Engineer: The target is a Paenibacillus protein annotated as DNA mismatch repair protein MutT. The site spans several of its strands and the neighboring loops and helices, and the binder is an 82-residue minibinder.

Target sequence: MIAQAIVIQDNQVLMVRQAVQRGDIVWNFPGGGIEDHESPEQACIRELYEETGYNVRITGLLHVENEKYTYIAEIIGGGLFLDTTKDWNQDIIELAWIDLNDREKFDGITTPMLMLYLQETNDQPSHIPNQDSADLP

Starting binder: GRRELTEEEREVHKITQEEKMEMYDRLEEKAEELFKRNNNSLTFSDEEWEELGRIAAEYGVPEKFLEGYVPYAYYLYIQSLQ

Backbone model:
Amino acid sequence: MIAQAIVIQDNQVLMVRQAVQRGDIVWNFPGGGIEDHESPEQACIRELYEETGYNVRITGLLHVENEKYTYIAEIIGGGLFLDTTKDWNQDIIELAWIDLNDREKFDGITTPMLMLYLQETNDQPSHIPNQDSADLP
Amino acid sequence: GRRELTEEEREVHKITQEEKMEMYDRLEEKAEELFKRNNNSLTFSDEEWEELGRIAAEYGVPEKFLEGYVPYAYYLYIQSLQ
């Protein structure tokens, strides 16, 4: 089981670039395996610190599917830092704030959660997509 | 930390980055056609969703993952109309 978080500030989402099976390198939300003695929320907070250097507070549960908990979190301290000397970070190549419009950084795994986030927050798609404004009678 | 891929993630990552970008370019092109056909909305018929699903199937990618990507394509499309 995995816990991960969406952290969004200034139209950017916090992401890690990591090596996965088959040698592919992909962008993902920060997160990782849930350990035997922690809750999914505790795992999420721990993984965020380990992978990004940020201390976060969980502000909501966005989705649970396929053994993966996706939270919404906000930064309460720390600073952007990837410690590559740690064994638990050996698969992580890069840590960055990614512009939401940078489509090359997203795929069919990450975009569902990103769109759910936009629907569940004050940055809802109805504000950004002008569909209703353009099409409403 | 080091993490194993979920089964879902393994299915998406079976293809190369070049193949993935090609698939997403094709999906976006088709999705934009459908957005325009549907009066700039994300309201597709089952047949229209099947058109998109056939593109993903050419790359061995499950249709479910494409359902998340199409709303993102819509997000980008709406911004481009400004």

Analyst: All structures and binding effects here are computed, not measured. Each round is compared with the template, the best design so far.

Engineer: The first round is L5→Y, in the binder's opening loop. What happens?

Analyst: It is predicted to be neutral. Leucine rests against target V20; tyrosine keeps that contact, reaches target V26 and hydrogen-bonds to target N28. The extra contacts bring no clear advantage, so the starting design remains the template.

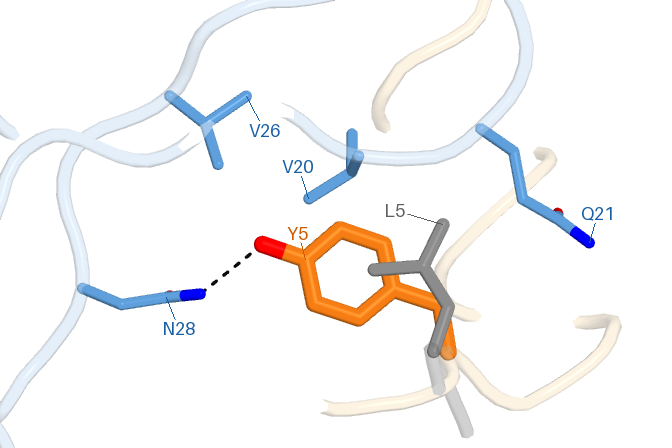
L5→Y near target V20, V26 and N28, with the old side chain gray, the new one orange and target residues blue. The close-ups each come from a single predicted structure, whose polar contacts are dashed; the description keeps to bonds found in a majority of the models.

Engineer: What about R3→K in that loop, with Q79→R in helix 4?

Analyst: The pair is expected to hurt. Binder R3 lies against target I2, while Q79 only grazes target N101. The variant cannot be placed reliably, so its contacts are unknown, and neither substitution can be blamed alone.

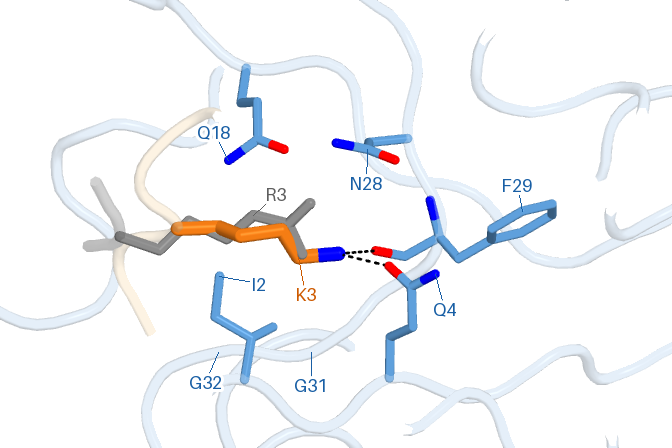
R3→K near target I2, Q4 and N28.

Engineer: And I15→L, in the loop after helix 1?

Analyst: That is predicted to be harmless. Isoleucine hardly reaches target D24, and leucine has no lasting contact, so branching probably matters little here. Elsewhere, binder H13 gains a hydrogen bond to target D107 while E28 loses its packing against target R103.

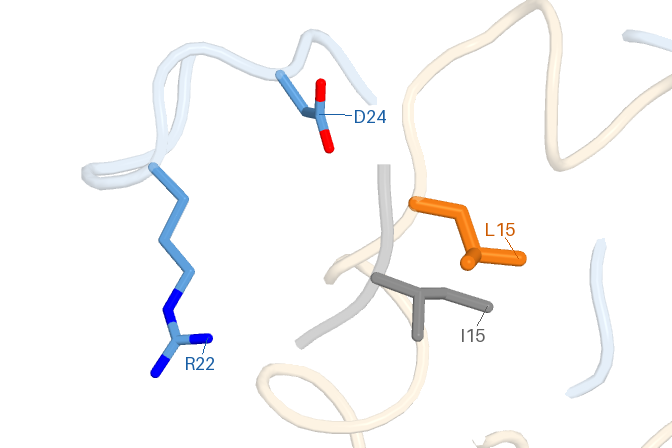
I15→L beside target R22 and D24.

Engineer: How does the loop substitution S41→H fare?

Analyst: It is predicted to be neutral. Neither side chain holds a contact with the target, which may explain the tolerance, although binder F65 picks up target I109.

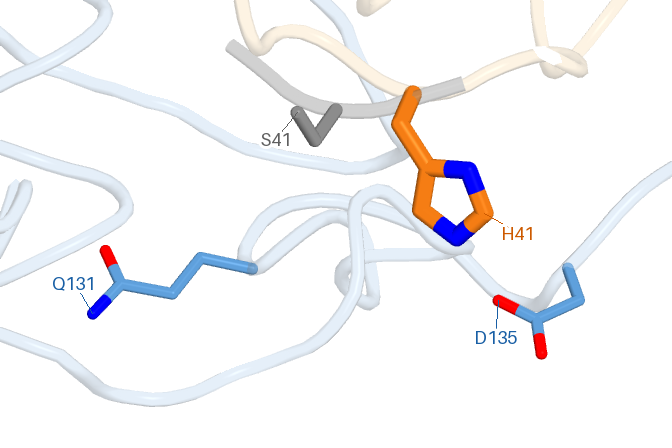
S41→H with target Q131 and D135.

Engineer: What does E9→K do in helix 1?

Analyst: It is predicted to be strongly deleterious. Glutamate forms a salt bridge with target K68 and leans on target I109. Lysine would put a positive charge near K68, so repulsion is plausible, but the variant has no dependable pose to confirm it.

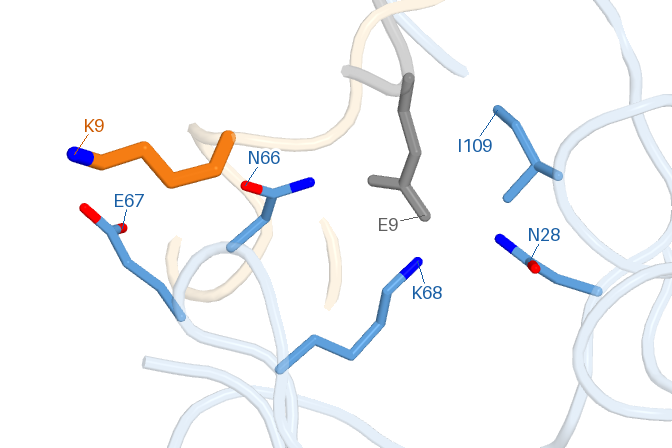
E9→K laid onto the earlier pose, near target K68 and I109.

Engineer: And V12→E, in the same helix?

Analyst: This one is expected neither to help nor to hurt. Valine's hydrophobic contact with target I109 gives way to a hydrogen bond to the target's G108 backbone and a like-charge contact with its D107. The binder shifts, and its K64 loses a salt bridge to target E65. Gains and costs may cancel.

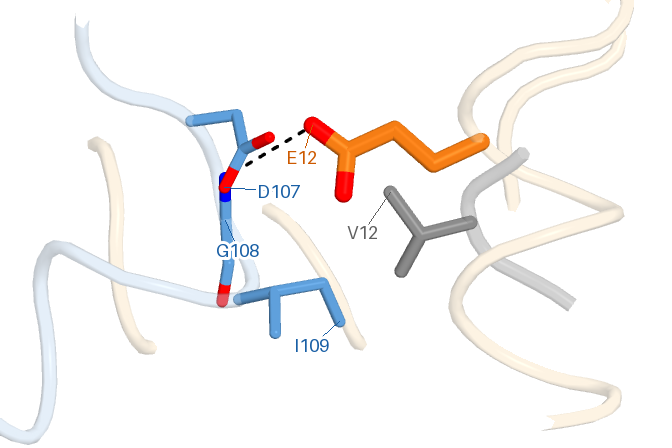
V12→E beside target D107, G108 and I109.

Engineer: What comes of E8→P in helix 1 together with Q79→E?

Analyst: The variant is expected to be a much weaker binder. E8 hydrogen-bonds to target N66, and Q79 skims target N101; no trustworthy placement emerges for their replacements. Proline cannot make that side-chain bond and may disturb the helix, but its effect is not isolated.

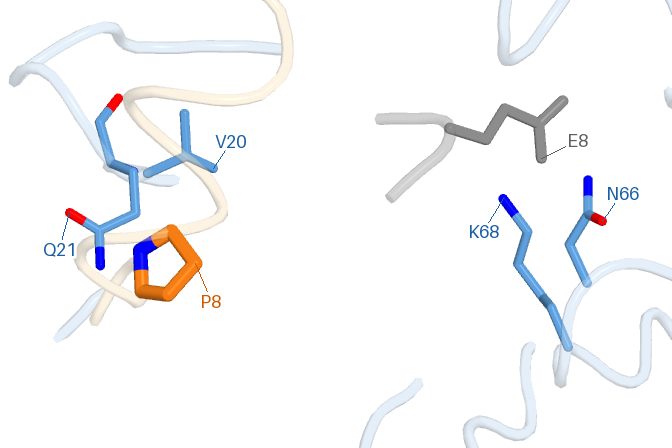
E8→P laid onto the earlier pose, near target N66 and K68.

Engineer: How about Y75→W, in helix 4?

Analyst: It is predicted to be beneficial. Tyrosine touches target L118, whereas tryptophan spans target L100, N101 and L118. The larger ring probably covers this mostly hydrophobic patch more fully. Binder K20 also gains a salt bridge to target D107, and F65 meets target I109. This becomes the template.

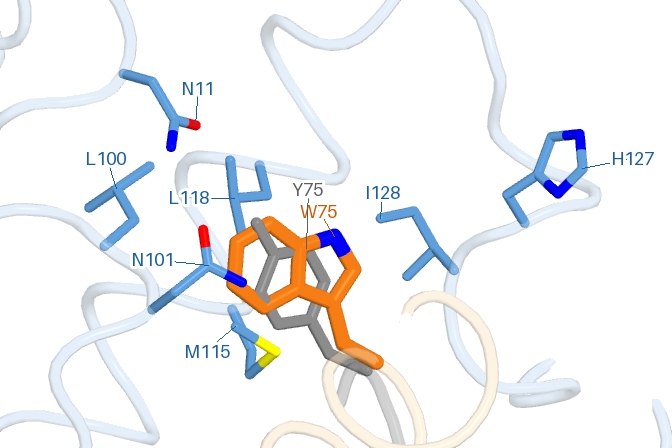
Y75→W among target L100, N101, M115 and L118.

Engineer: What happens with L42→K, in a loop?

Analyst: That is predicted to be harmful. Leucine has no stable target partner, while lysine hydrogen-bonds to the backbone of target D135. However, binder Y69 loses its backbone hydrogen bond to target T111. The new bond may not repay a disturbance to the binder, though the cause is uncertain.

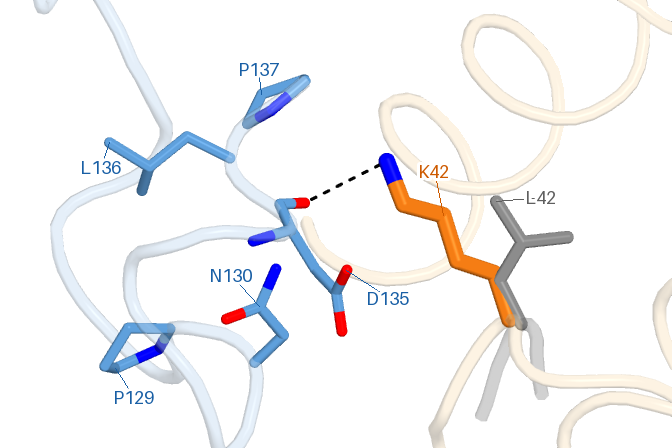
L42→K near target D135, L136 and P137.

Engineer: Back in helix 1, what about E9→Y?

Analyst: It is predicted to be neutral. Tyrosine gives up the salt bridge to target K68 but still lies against target I109, and the opening loop rearranges its contacts. The bridge therefore seems dispensable when a large uncharged residue preserves the packing. The template keeps E9.

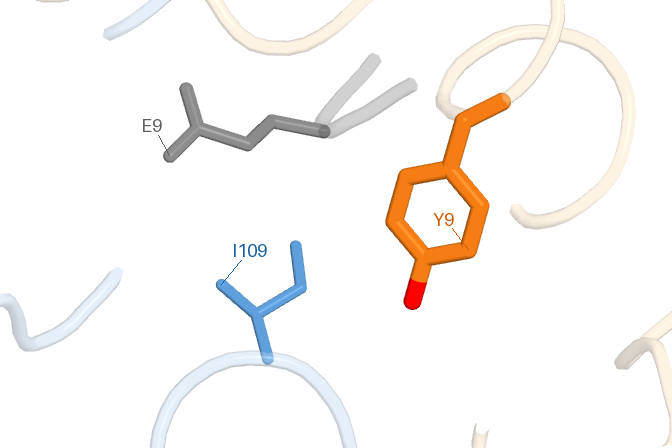
E9→Y beside target I109, with the old binder laid onto the new pose.

Engineer: And T16→Y, in the loop before helix 2?

Analyst: It is expected to hurt badly. Threonine merely brushes target D24, and the tyrosine variant has no reliable pose. A bulky ring might crowd the interface or reshape the loop, but the contacts do not explain so large a drop.

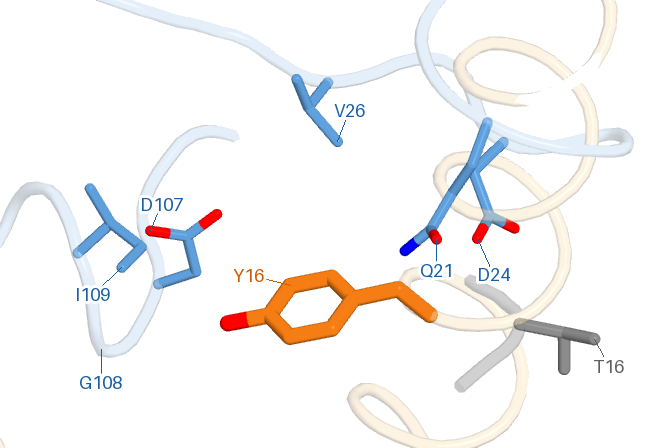
T16→Y laid onto the earlier pose, near target D24, V26 and I109.

Engineer: This round pairs G1→S with L5→Y, both in the opening loop. What is the result?

Analyst: Together they are predicted to be helpful. Glycine's backbone hydrogen-bonds to target E47 and E51; serine bonds to target E47 and, through its backbone, to target Q18. Tyrosine again adds target V26 to the V20 contact, and binder E4 gains a hydrogen bond to target Q21. L5→Y alone is neutral on the earlier template, so serine or the combination may be responsible. Both enter the template.

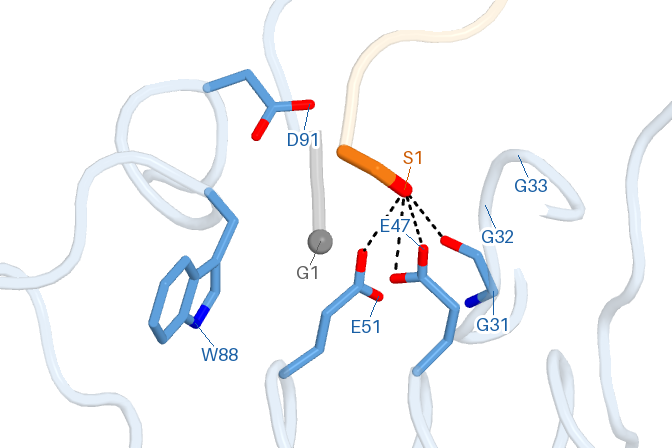
G1→S near target G32, E47, E51 and W88.

Engineer: What does Y72→R do in helix 4?

Analyst: It is predicted to be deleterious. Tyrosine nestles among target R103, T111, L114 and M115 and hydrogen-bonds to the target backbone at L100 and R103. Arginine keeps no steady contact, and the binder moves. A flexible, charged chain seems a poor replacement for a ring in this partly hydrophobic pocket.

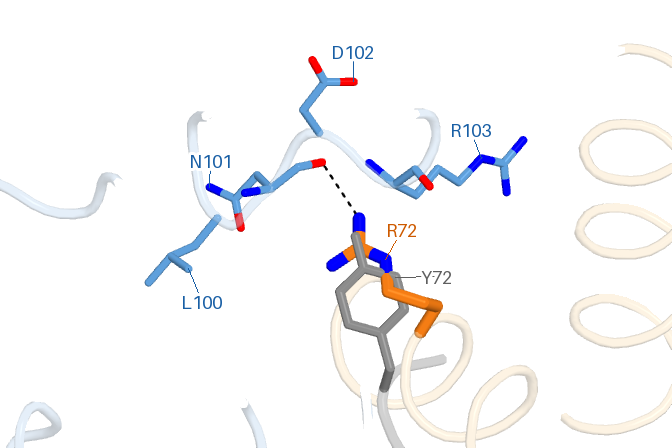
Y72→R near target L100, N101 and R103, with the old binder laid onto the new pose.

Engineer: How about Y5→F with Y24→E, in helix 2?

Analyst: That design is expected to be a far weaker binder. Phenylalanine retains target V20 but loses V26. Binder Y24 hydrogen-bonds to the backbone of target F106, whereas the shorter glutamate scarcely reaches target R103 and F106. The pose shifts as well, and either substitution could be responsible.

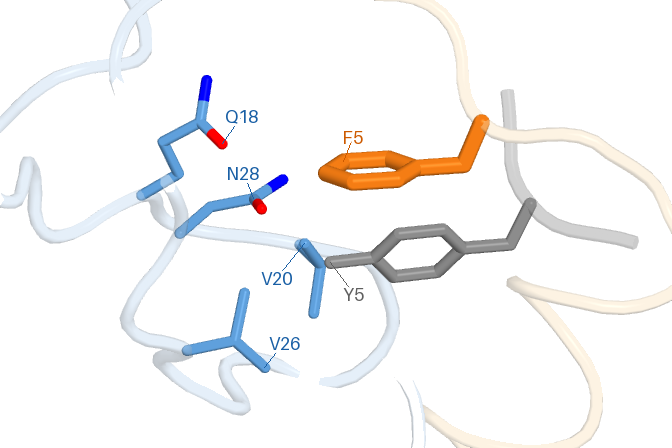
Y5→F beside target V20, V26 and N28.

Engineer: And E4→M, in the opening loop?

Analyst: It is predicted to be harmless. Glutamate's hydrogen bond and packing with target Q21 are traded for methionine's contact with target G31. In the shifted pose, binder V12 meets target I109 and K14 engages target R22, perhaps compensating. The template is unchanged.

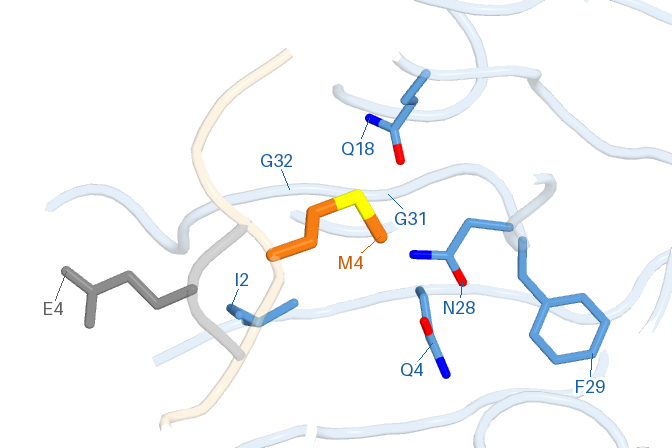
E4→M near target Q18, G31 and G32, with the old binder laid onto the new pose.

Engineer: What follows from E9→L plus R10→K, in helix 1?

Analyst: They are expected to hurt. Position 9 moves from target I109 to Q18, and position 10 from target R22 to Q21. The binder shifts, and its R3 loses a hydrogen bond to target Q4. Leaving I109 may matter, since the tolerated tyrosine keeps it, but the two effects cannot be separated.

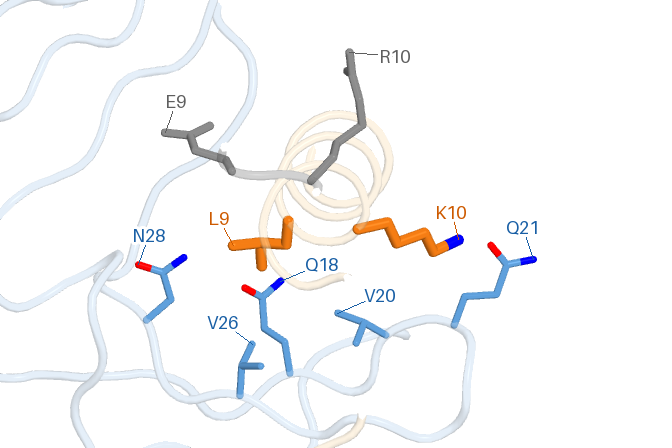
E9→L and R10→K near target Q18, V20 and Q21, with the old binder laid onto the new pose.

Engineer: What about P71→E, in helix 4?

Analyst: It is predicted to be strongly beneficial. Both residues rest on target M115, so the local contact does not explain the gain. Replacing proline restores a backbone NH and may let the helix settle differently. Elsewhere, binder V12 gains contacts with target D107, G108 and I109, while F65 leaves target G108 and Y69 loses its backbone bond to target T111. E71 is carried into the template.

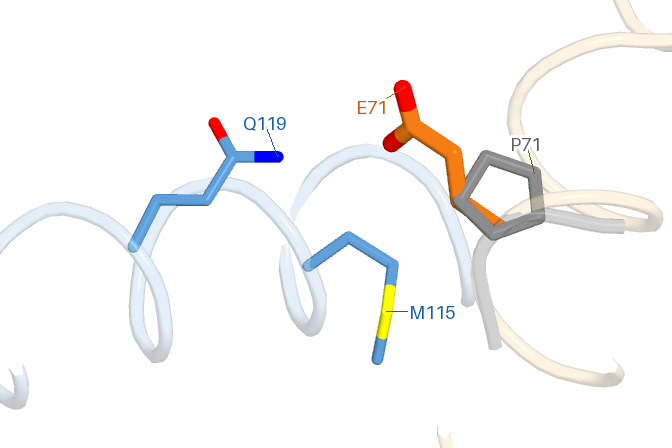
P71→E beside target M115 and Q119.

Engineer: How does E9→V fare alongside L76→N, in helix 4?

Analyst: The combination is predicted to be very harmful. Valine loses the salt bridge to target K68 and only grazes target V20 and I109. Asparagine replaces leucine's packing against target N101 and R103 with a hydrogen bond to N101. Thinner packing at both places is a plausible cause, with each one's share unknown.

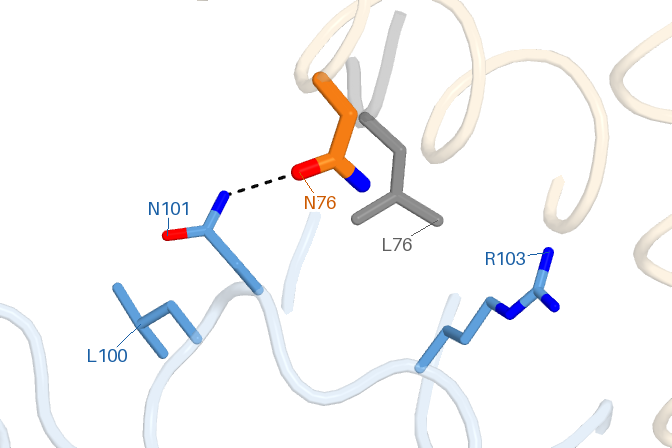
L76→N near target L100, N101 and R103.

Engineer: And S1→N at the binder's tip, with G68→L in helix 4?

Analyst: These are expected to hurt greatly. Position 1 leaves target G32 for W88 and a backbone bond with target D87. Glycine's backbone hydrogen bond to target T111 gives way to leucine's contacts with target P112, M115 and L116, and the pose shifts. Added bulk may prevent the helix from approaching closely, though neither substitution is tested alone.

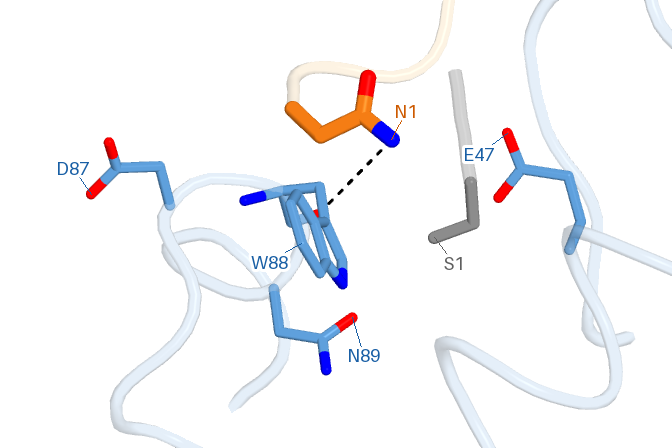
S1→N near target D87 and W88, with the old binder laid onto the new pose.

Engineer: Which design comes out best overall?

Analyst: The template carrying G1→S, L5→Y, P71→E and Y75→W. It is expected to be a much stronger binder than the start, and its interface is predicted with confidence.

Final binder: SRREYTEEEREVHKITQEEKMEMYDRLEEKAEELFKRNNNSLTFSDEEWEELGRIAAEYGVPEKFLEGYVEYAYWLYIQSLQ

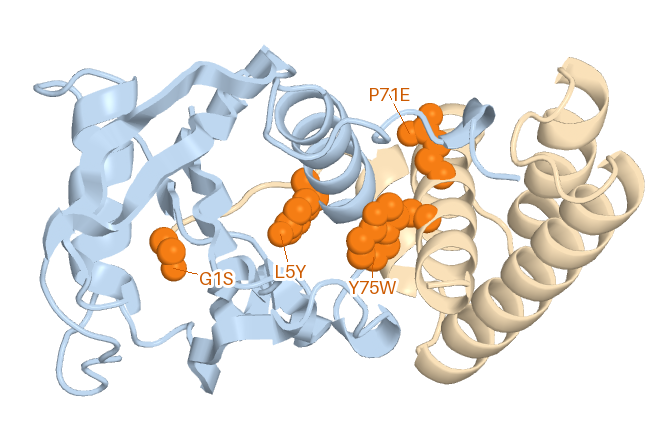
The final complex, with the target pale blue, the binder pale orange and the side chains that differ from the start as orange spheres.

Engineer: So what does this target want from a binder?

Analyst: The predictions favor aromatic packing from helix 4: tyrosine at 72 among target T111, L114 and M115, and tryptophan at 75 across target L100 and L118. They prefer glutamate to proline at 71. Glycine at 68 and leucine at 76 look worth keeping, though that evidence comes from paired substitutions.

In helix 2, the model has Y24 bonding to the backbone of target F106, with acidic D25 and E28 pairing with target R103. In helix 1, position 9 suits glutamate or tyrosine, both of which reach target I109. The opening loop does best with serine at 1 and tyrosine at 5 together, with R3 retained against target I2 and N28.

The predictions argue against lysine at 9 or 42, arginine at 72 and tyrosine at 16. They also show that a new hydrogen bond or added packing is no assurance of a gain, especially when existing contacts are lost in exchange.